# Antibody variants against a DOD-type homing endonuclease domain-containing protein

The target was a DOD-type homing endonuclease domain-containing protein from Armatimonadota.

Target sequence: MGNPKLTGILTVTPGRNVIEGLESYFAANGCVRIADSARRNAEGQKYKKGYEVRLVAASLDELFDIQGLLVEAGLSFGRPYVKARRIVQPIYGRDNVKRFLELMGESLDI

Starting antibody Fv, numbered sequentially along each chain: VH: QVQLVQSGAEVKKPGASVKVSCKAFGYTFDDDSIHWVRQAPGQGLEWVGWIIPELDLTNYAQKFQGRVTMTRDTSISTAYMELSRLRSDDTAVYYCARAEKFSWDLDIWGQGTMVTVSS VL: DIQMTQSPSSVSASVGDRVTIACRASESVNGWLNWYQQRPGKAPQLLIYAASSLQSGVPSRFSGSGSGTDFTLTINSLQPEDFATYYCQQGILYYATFGGGTKLEIK

This is the structural model for those sequences.
């Protein structure tokens, strides 16, 4: 498979190795935060939670691998952060989270 | 006032080691990362590596792997860079700089430490 | 490693001119491209992060643009204090790479 950035136009489907790599990280310790529409309606402007997929890296090597896979998948991602002494690679935003879940074969009802 | 204050200039012979300190003021040391960047006389900027003090995690540019060690003492909000087996082409100003963890947005820089390696 | 190529290596311009400096990455950098200004004898200062976001306290005559591998820094209405060397820098997580620099000389 060609490198999408070499053409200047992203291909729409990443290679299976990329999808399998992301699936492995997601299955191991990943989680998804989805905006709660019922709470948004009830709490209005006070409800500030957004969409986020969290992937956990056990080392810097894993973090680098995760970021490489996300780039090859054409997904934008946020800055890593530390939570409870674990390295978290976030993917922010409704469109990015939806695309990630589609690649994982998950529900598209967000 | 947020600032980084570095140790003074050093003159070293080839084969020696140098340890440069970088003390942080005005922010929580464990919340951020410290990067080290050097600049040889008349040359551009060269990234050496970074440390995340909270986790004691480091990453070094391949060129310096095996010769550089970055450490910290969180009790005095100070980061250190030690470069061993010095060569004349290690002569440079060494800067420390701050960013958020896992970021390269180097928004606060130390004043620089001149390290001169000569026979 | 990702190679960062800046052009031109130097430029001479007059006060009031518009100057554009280019930076090209050998691979996509996820839009994580920064610009720094370094005045003679001083530490560098962050101007622009994330390709186009202006750092606090930086005059609005500075702007950044670009995506993927091709980025530009633009200085509108050049001022005497803008005499400096400008560096681009990519910052994907595992390492940072600086461009070779562009020396801006005021005529």
């Amino acid at each position: 498979m060609g490198n999408p950035k070499l053409t200047g136009i992203l291909t729409v489907t990443p290679g299976r190795n990329v999808i399998e790599g992301l699936e492995s990280y997601f299955a191991a310790n990943g989680c998804v935060r989805i905006a709660d529409s019922a709470r948004r309606n009830a709490e209005g402007q006070k409800y500030k939670k957004g969409y986020e997929v969290r992937l956990v890296a056990a080392s810097l090597d894993e973090l680098f691998d995760i970021q490489g896979l996300l780039v090859e998948a054409g997904l934008s991602f946020g800055r890593p952060y530390v939570k409870a002494r674990r390295i978290v690679q976030p993917i922010y935003g409704r469109d990015n989270v939806k695309r990630f879940l589609e690649l994982m074969g998950e529900s598209l009802d967000i | 006032q947020v600032q980084l204050v570095q140790s003074g200039a050093e003159v070293k012979k080839p084969g020696a080691s140098v340890k440069v300190s970088c003390k942080a003021f005005g922010y929580t040391f464990d919340d951020d990362s410290i990067h080290w960047v050097r600049q040889a006389p008349g040359q551009g900027l060269e990234w050496v590596g970074w440390i995340i003090p909270e986790l004691d995690l480091t990453n070094y540019a391949q060129k310096f792997q095996g010769r550089v060690t970055m450490t910290r003492d969180t009790s005095i909000s100070t980061a250190y860079m030690e470069l061993s087996r010095l060569r004349s082409d290690d002569t440079a100003v060494y800067y420390c700089a701050r960013a958020e963890k896992f970021s390269w947005d180097l928004d606060i820089w130390g004043q620089g430490t001149m390290v001169t390696v000569s026979s | 490693d990702i190679q960062m190529t800046q052009s031109p290596s130097s430029v001479s311009a007059s006060v009031g001119d518009r100057v554009t400096i280019a930076c090209r990455a050998s691979e996509s950098v996820n839009g994580w491209l920064n610009w720094y200004q370094q005045r003679p004898g001083k530490a560098p200062q962050l101007l622009i992060y994330a390709a186009s976001s202006l750092q606090s306290g930086v005059p609005s005559r500075f702007s950044g643009s670009g995506s993927g591998t091709d980025f530009t820094l633009t200085i509108n209405s050049l001022q005497p204090e803008d005499f400096a060397t400008y560096y681009c820098q990519q910052g994907i997580l595992y390492y940072a790479t600086f461009g070779g620099g562009t020396k801006l000389e005021i005529k």

All binding outcomes were computed from predicted structures, and nothing was measured.

## Trial 1: light-chain Tyr94Arg

Light-chain Tyr94Arg, in CDR-L3, was predicted to be beneficial. The tyrosine had rested against Phe64 on a target helix. Arginine kept that contact and added a salt bridge to target Asp61, probably because its long aliphatic stem could lie along the ring while its charged tip reached the carboxylate. This variant became the working design.

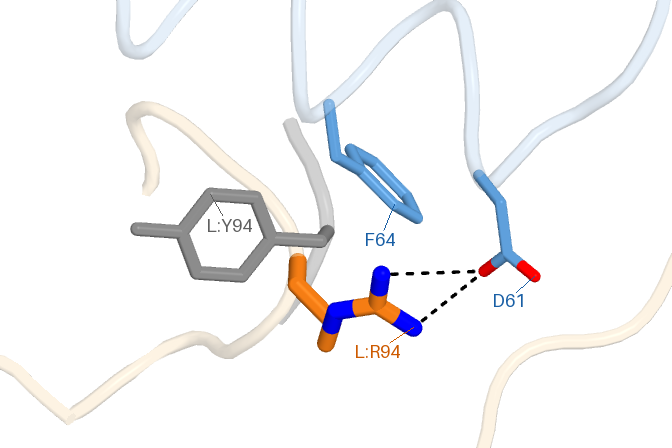
Light-chain Tyr94Arg near target Asp61 and Phe64, with the old side chain gray, the new one orange and target residues blue. Only one of the repeated predictions is pictured each time, with dashes for its possible hydrogen bonds; the description keeps to bonds found in a majority of the models.

## Trial 2: light-chain Arg94Val

With light-chain Arg94Val, the antibody ranked lower than the working design. Valine met target Leu60 and Leu63 in place of Asp61 and Phe64, and the pose shifted: heavy-chain Asn59 moved from target Phe64 to Leu60, and heavy-chain Leu55 reached target Arg85. The new packing apparently did not replace what arginine supplied, and arginine was retained.

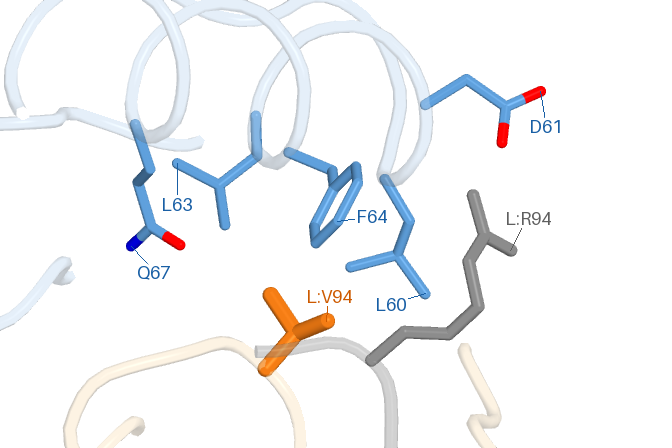
Light-chain Arg94Val with target Leu60, Asp61, Leu63, Phe64 and Gln67.

## Trial 3: light-chain Ile92Val

Light-chain Ile92Val, in CDR-L3, was predicted to be neutral. Although one carbon smaller, valine still touched target Phe77, which may explain the tolerance, and light-chain Asn30 gained contact with target Ser76. The working design kept isoleucine.

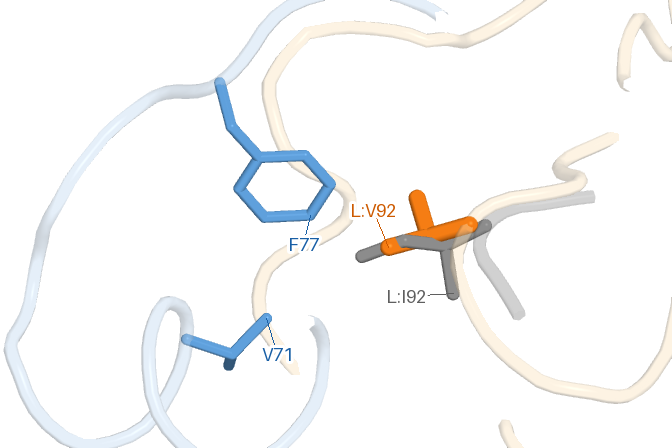
Light-chain Ile92Val beside target Val71 and Phe77.

## Trial 4: heavy-chain Thr58His

The CDR-H2 change heavy-chain Thr58His left the ranking about level. Both residues only grazed target Leu60, suggesting that this position was too peripheral for the exchange to matter. Threonine stayed.

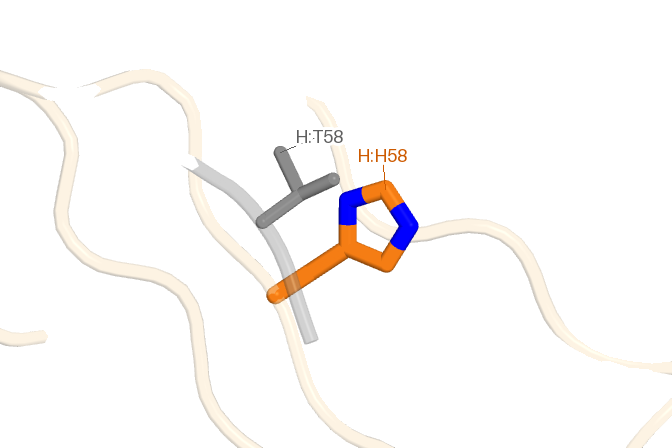
Heavy-chain Thr58His, with no target residue close enough to be drawn.

## Trial 5: light-chain Gly91Trp

Light-chain Gly91Trp, in CDR-L3, was neutral in the prediction and was not adopted. The glycine backbone had hydrogen-bonded to target Arg79, whereas tryptophan made no consistent target contact. Arg79 also lost its salt bridge to heavy-chain Asp105 and its contact with light-chain Trp32, while gaining contact with heavy-chain Glu100. The contacts did not readily explain why these losses cost so little.

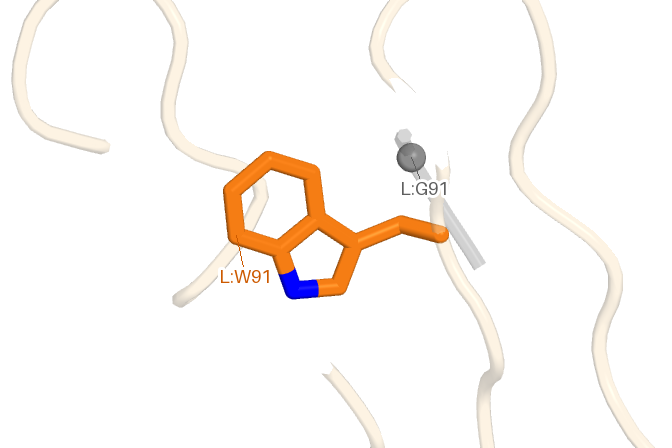
Light-chain Gly91Trp, with no target residue near enough to show.

## Trial 6: light-chain Asn30Trp

In CDR-L1, light-chain Asn30Trp was predicted to be deleterious. Asparagine had lain against target Phe77 and hydrogen-bonded to its backbone; tryptophan instead met target Val71 and Gly74. Light-chain Trp32 and Ile92 also lost their respective contacts with target Gly78 and Phe77. The bulky indole may have disturbed the fit of its neighbours along this target loop, and the change was dropped.

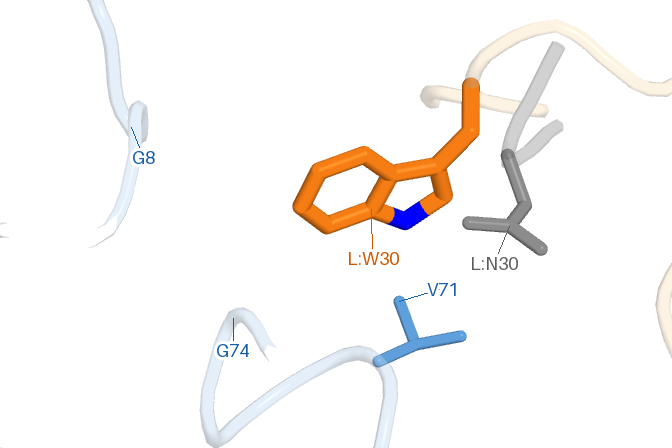
Light-chain Asn30Trp near target Gly8, Val71 and Gly74, with the old binder laid onto the new pose.

## Trial 7: light-chain Arg94Phe

Light-chain Arg94Phe ranked far lower than the working design. The antibody could not be placed reliably on the target, so no new contacts could be assigned. Phenylalanine could not reproduce arginine's salt bridge to target Asp61, but the starting tyrosine had lacked it too, leaving the size of the drop partly unexplained. Arginine remained.

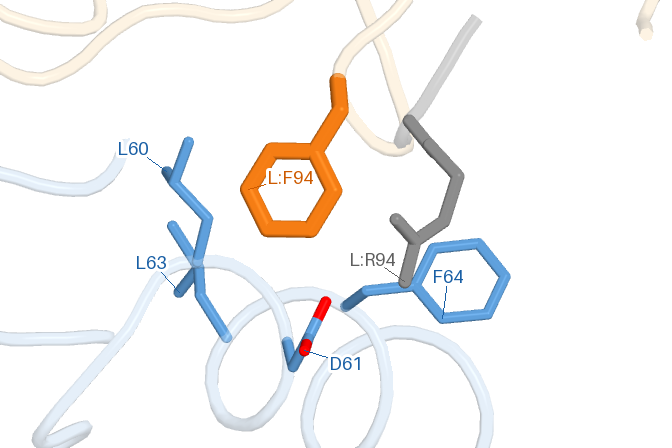
Light-chain Arg94Phe with target Leu60, Asp61, Leu63 and Phe64.

## Trial 8: heavy-chain Leu55Ile

The ranking hardly moved with heavy-chain Leu55Ile, in CDR-H2. Leucine had only brushed Val82 on a target strand, and isoleucine settled more fully against it. Closer contact between these hydrophobic side chains brought no clear predicted benefit, and leucine was kept.

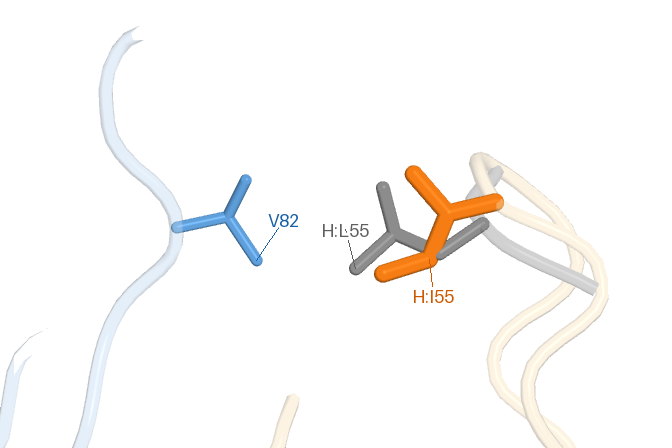
Heavy-chain Leu55Ile beside target Val82, with the old binder superimposed on the new pose.

## Trial 9: light-chain Asn30Pro

Light-chain Asn30Pro was predicted to be neutral and was not carried forward. Proline gave up both the hydrogen bond and the packing at target Phe77, touching target Leu6 instead. That bond therefore seemed replaceable, and the penalty for tryptophan here more plausibly reflected bulk or disturbed neighbouring contacts.

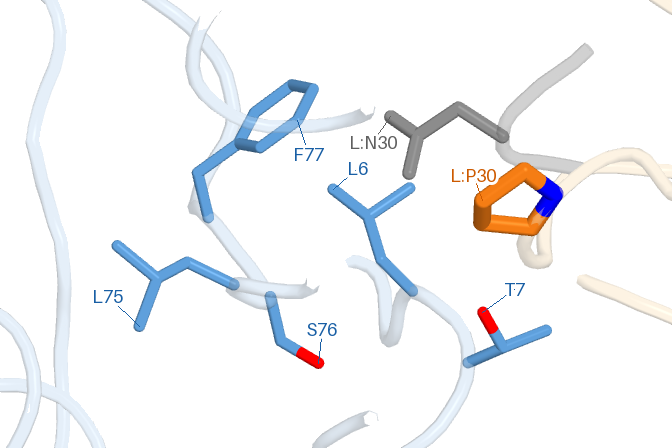
Light-chain Asn30Pro with target Leu6, Thr7, Leu75, Ser76 and Phe77.

## Trial 10: heavy-chain Phe102Pro

Heavy-chain Phe102Pro, in CDR-H3, ranked about level with the working design. Phenylalanine had contacted target Leu63, Pro80, Val82 and Ile87, while the smaller proline covered Pro80, Tyr81 and Val82. Other residues may have compensated, since heavy-chain Trp50 gained target Phe64 and heavy-chain Leu55 gained target Arg85 and Ile87. Phenylalanine stayed in place.

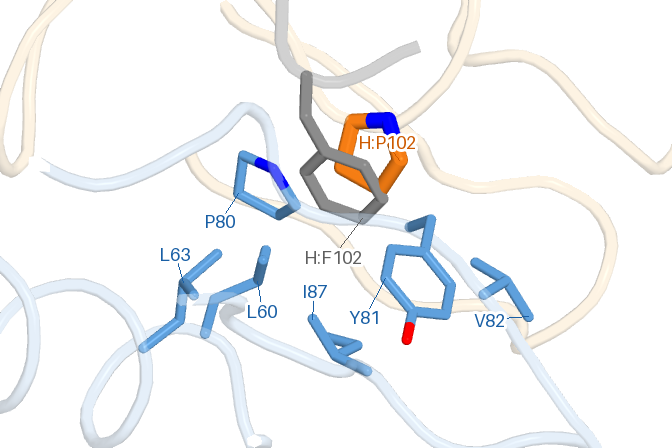
Heavy-chain Phe102Pro among target Leu60, Leu63, Pro80, Tyr81, Val82 and Ile87.

## Trial 11: light-chain Asn30Gln

Light-chain Asn30Gln ranked higher and entered the working design. Glutamine, which carries the same amide on a longer stem, hydrogen-bonded to the target backbone at Leu75 rather than Phe77. Light-chain Ile92 gained contact with target Val71, while light-chain Trp32 lost target Phe77. The extra reach may have allowed a better seating of the light chain while still satisfying a polar backbone group.

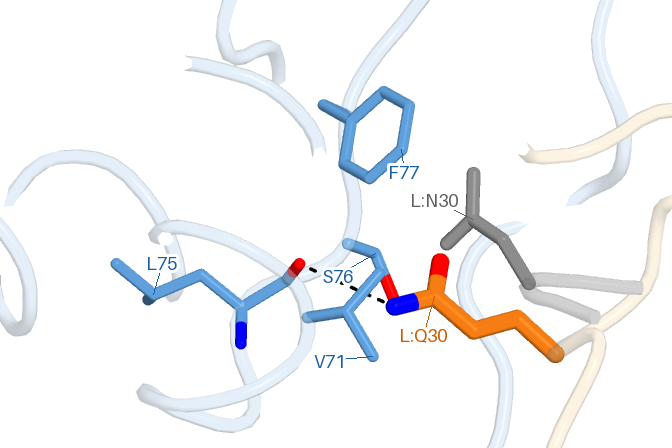
Light-chain Asn30Gln near target Val71, Leu75, Ser76 and Phe77, with the old binder laid onto the new pose.

## Trial 12: heavy-chain Trp104Tyr

The CDR-H3 change heavy-chain Trp104Tyr was predicted to be beneficial and was carried forward. Tryptophan had made no persistent target contact, and tyrosine only skimmed target Phe64. Light-chain Leu93 gained target Val71, while light-chain Ile92 lost target Phe77. Direct contact explained little, although the smaller ring might have let the neighbouring loops settle against the helix.

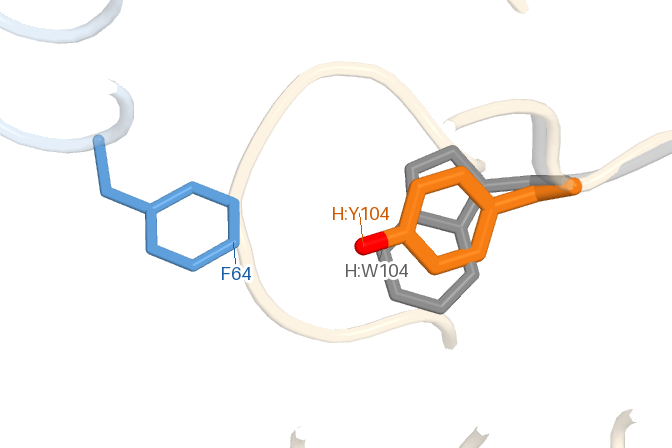
Heavy-chain Trp104Tyr beside target Phe64.

## Trial 13: light-chain Ala96Pro

A neutral prediction followed light-chain Ala96Pro, in CDR-L3. Neither residue engaged the target consistently. Light-chain Leu93 lost target Val71 without evident cost, suggesting that this contact alone had not accounted for the preceding gain. Alanine was retained.

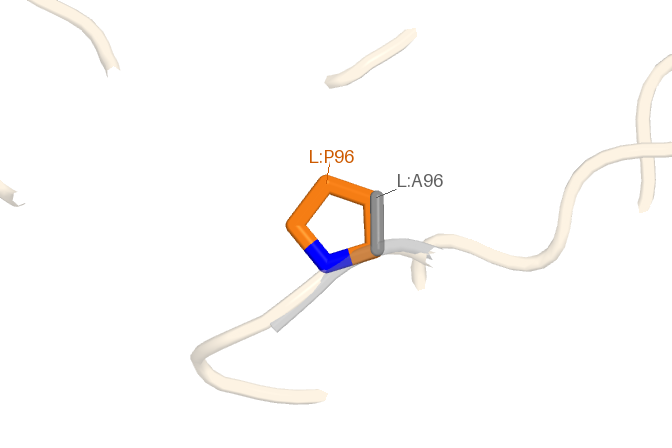
Light-chain Ala96Pro, with no target residue within drawing distance.

## Trial 14: light-chain Ile92Leu

Light-chain Ile92Leu ranked about the same as the working design. Leucine preserved the contact with target Val71 and also reached Phe77. A hydrophobic side chain of equal size apparently served as well despite its different branching, and isoleucine stayed.

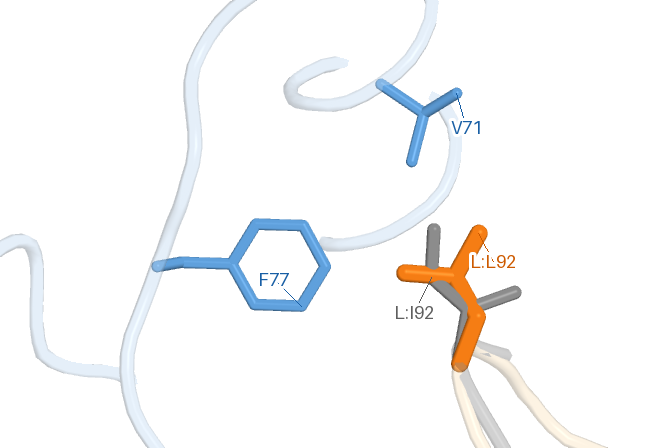
Light-chain Ile92Leu with target Val71 and Phe77.

## Trial 15: light-chain Ile92Val

Light-chain Ile92Val, now made alongside light-chain Gln30 and heavy-chain Tyr104, was predicted to be deleterious and was not kept. Isoleucine had rested against target Val71, whereas valine made only glancing contact with target Gln67, Val71 and Phe77. The same change had been neutral in trial 3, when either residue could reach Phe77. With Val71 as the partner, the position seemed to need the extra carbon.

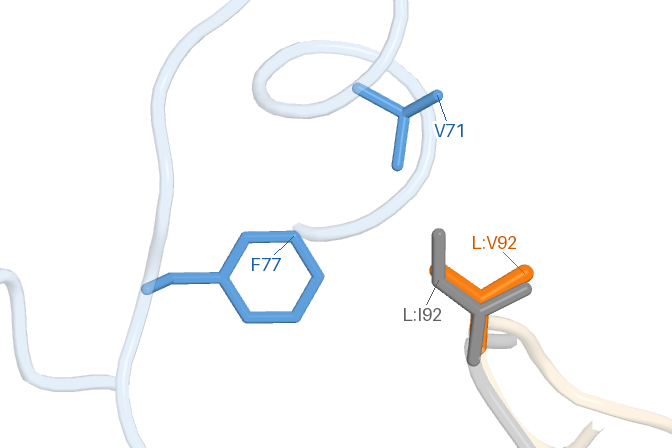
Light-chain Ile92Val near target Val71 and Phe77.

## Light-chain Tyr94Arg and Asn30Gln with heavy-chain Trp104Tyr

The best design combined these three changes. It ranked far higher than the starting antibody, and its interface was predicted with confidence.

Final sequence: VH: QVQLVQSGAEVKKPGASVKVSCKAFGYTFDDDSIHWVRQAPGQGLEWVGWIIPELDLTNYAQKFQGRVTMTRDTSISTAYMELSRLRSDDTAVYYCARAEKFSYDLDIWGQGTMVTVSS VL: DIQMTQSPSSVSASVGDRVTIACRASESVQGWLNWYQQRPGKAPQLLIYAASSLQSGVPSRFSGSGSGTDFTLTINSLQPEDFATYYCQQGILRYATFGGGTKLEIK

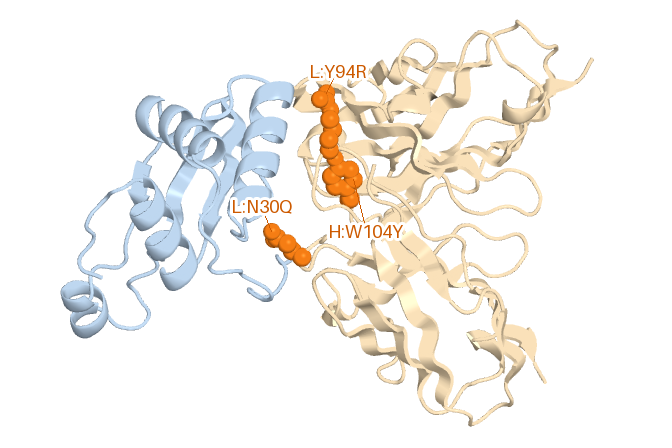
The whole final complex, with the target pale blue, the binder pale orange and side chains differing from the start as orange spheres.

## What the predictions favored

Along the target helix, the predictions favored arginine at light-chain position 94, pairing with target Asp61 while lying against Phe64. Hydrophobic residues flanked it: heavy-chain Trp50 and Leu57 covered target Leu60, and light-chain Ile92 and Leu93 met target Val71. In the final setting, light-chain position 92 called for a side chain the size of isoleucine or leucine.

At the adjoining target loop, glutamine was preferred at light-chain position 30, where it hydrogen-bonded to the backbone of target Leu75. Tyrosine was favored over tryptophan at heavy-chain position 104, perhaps indirectly. Light-chain Trp32 and heavy-chain Asp105 engaged target Arg79, and heavy-chain Phe102 contacted target Leu63, Pro80 and Ile87, although both regions tolerated rearrangement.

The predictions argued against valine and especially phenylalanine at light-chain position 94, tryptophan at light-chain position 30, and valine at light-chain position 92 once the other favored residues were present.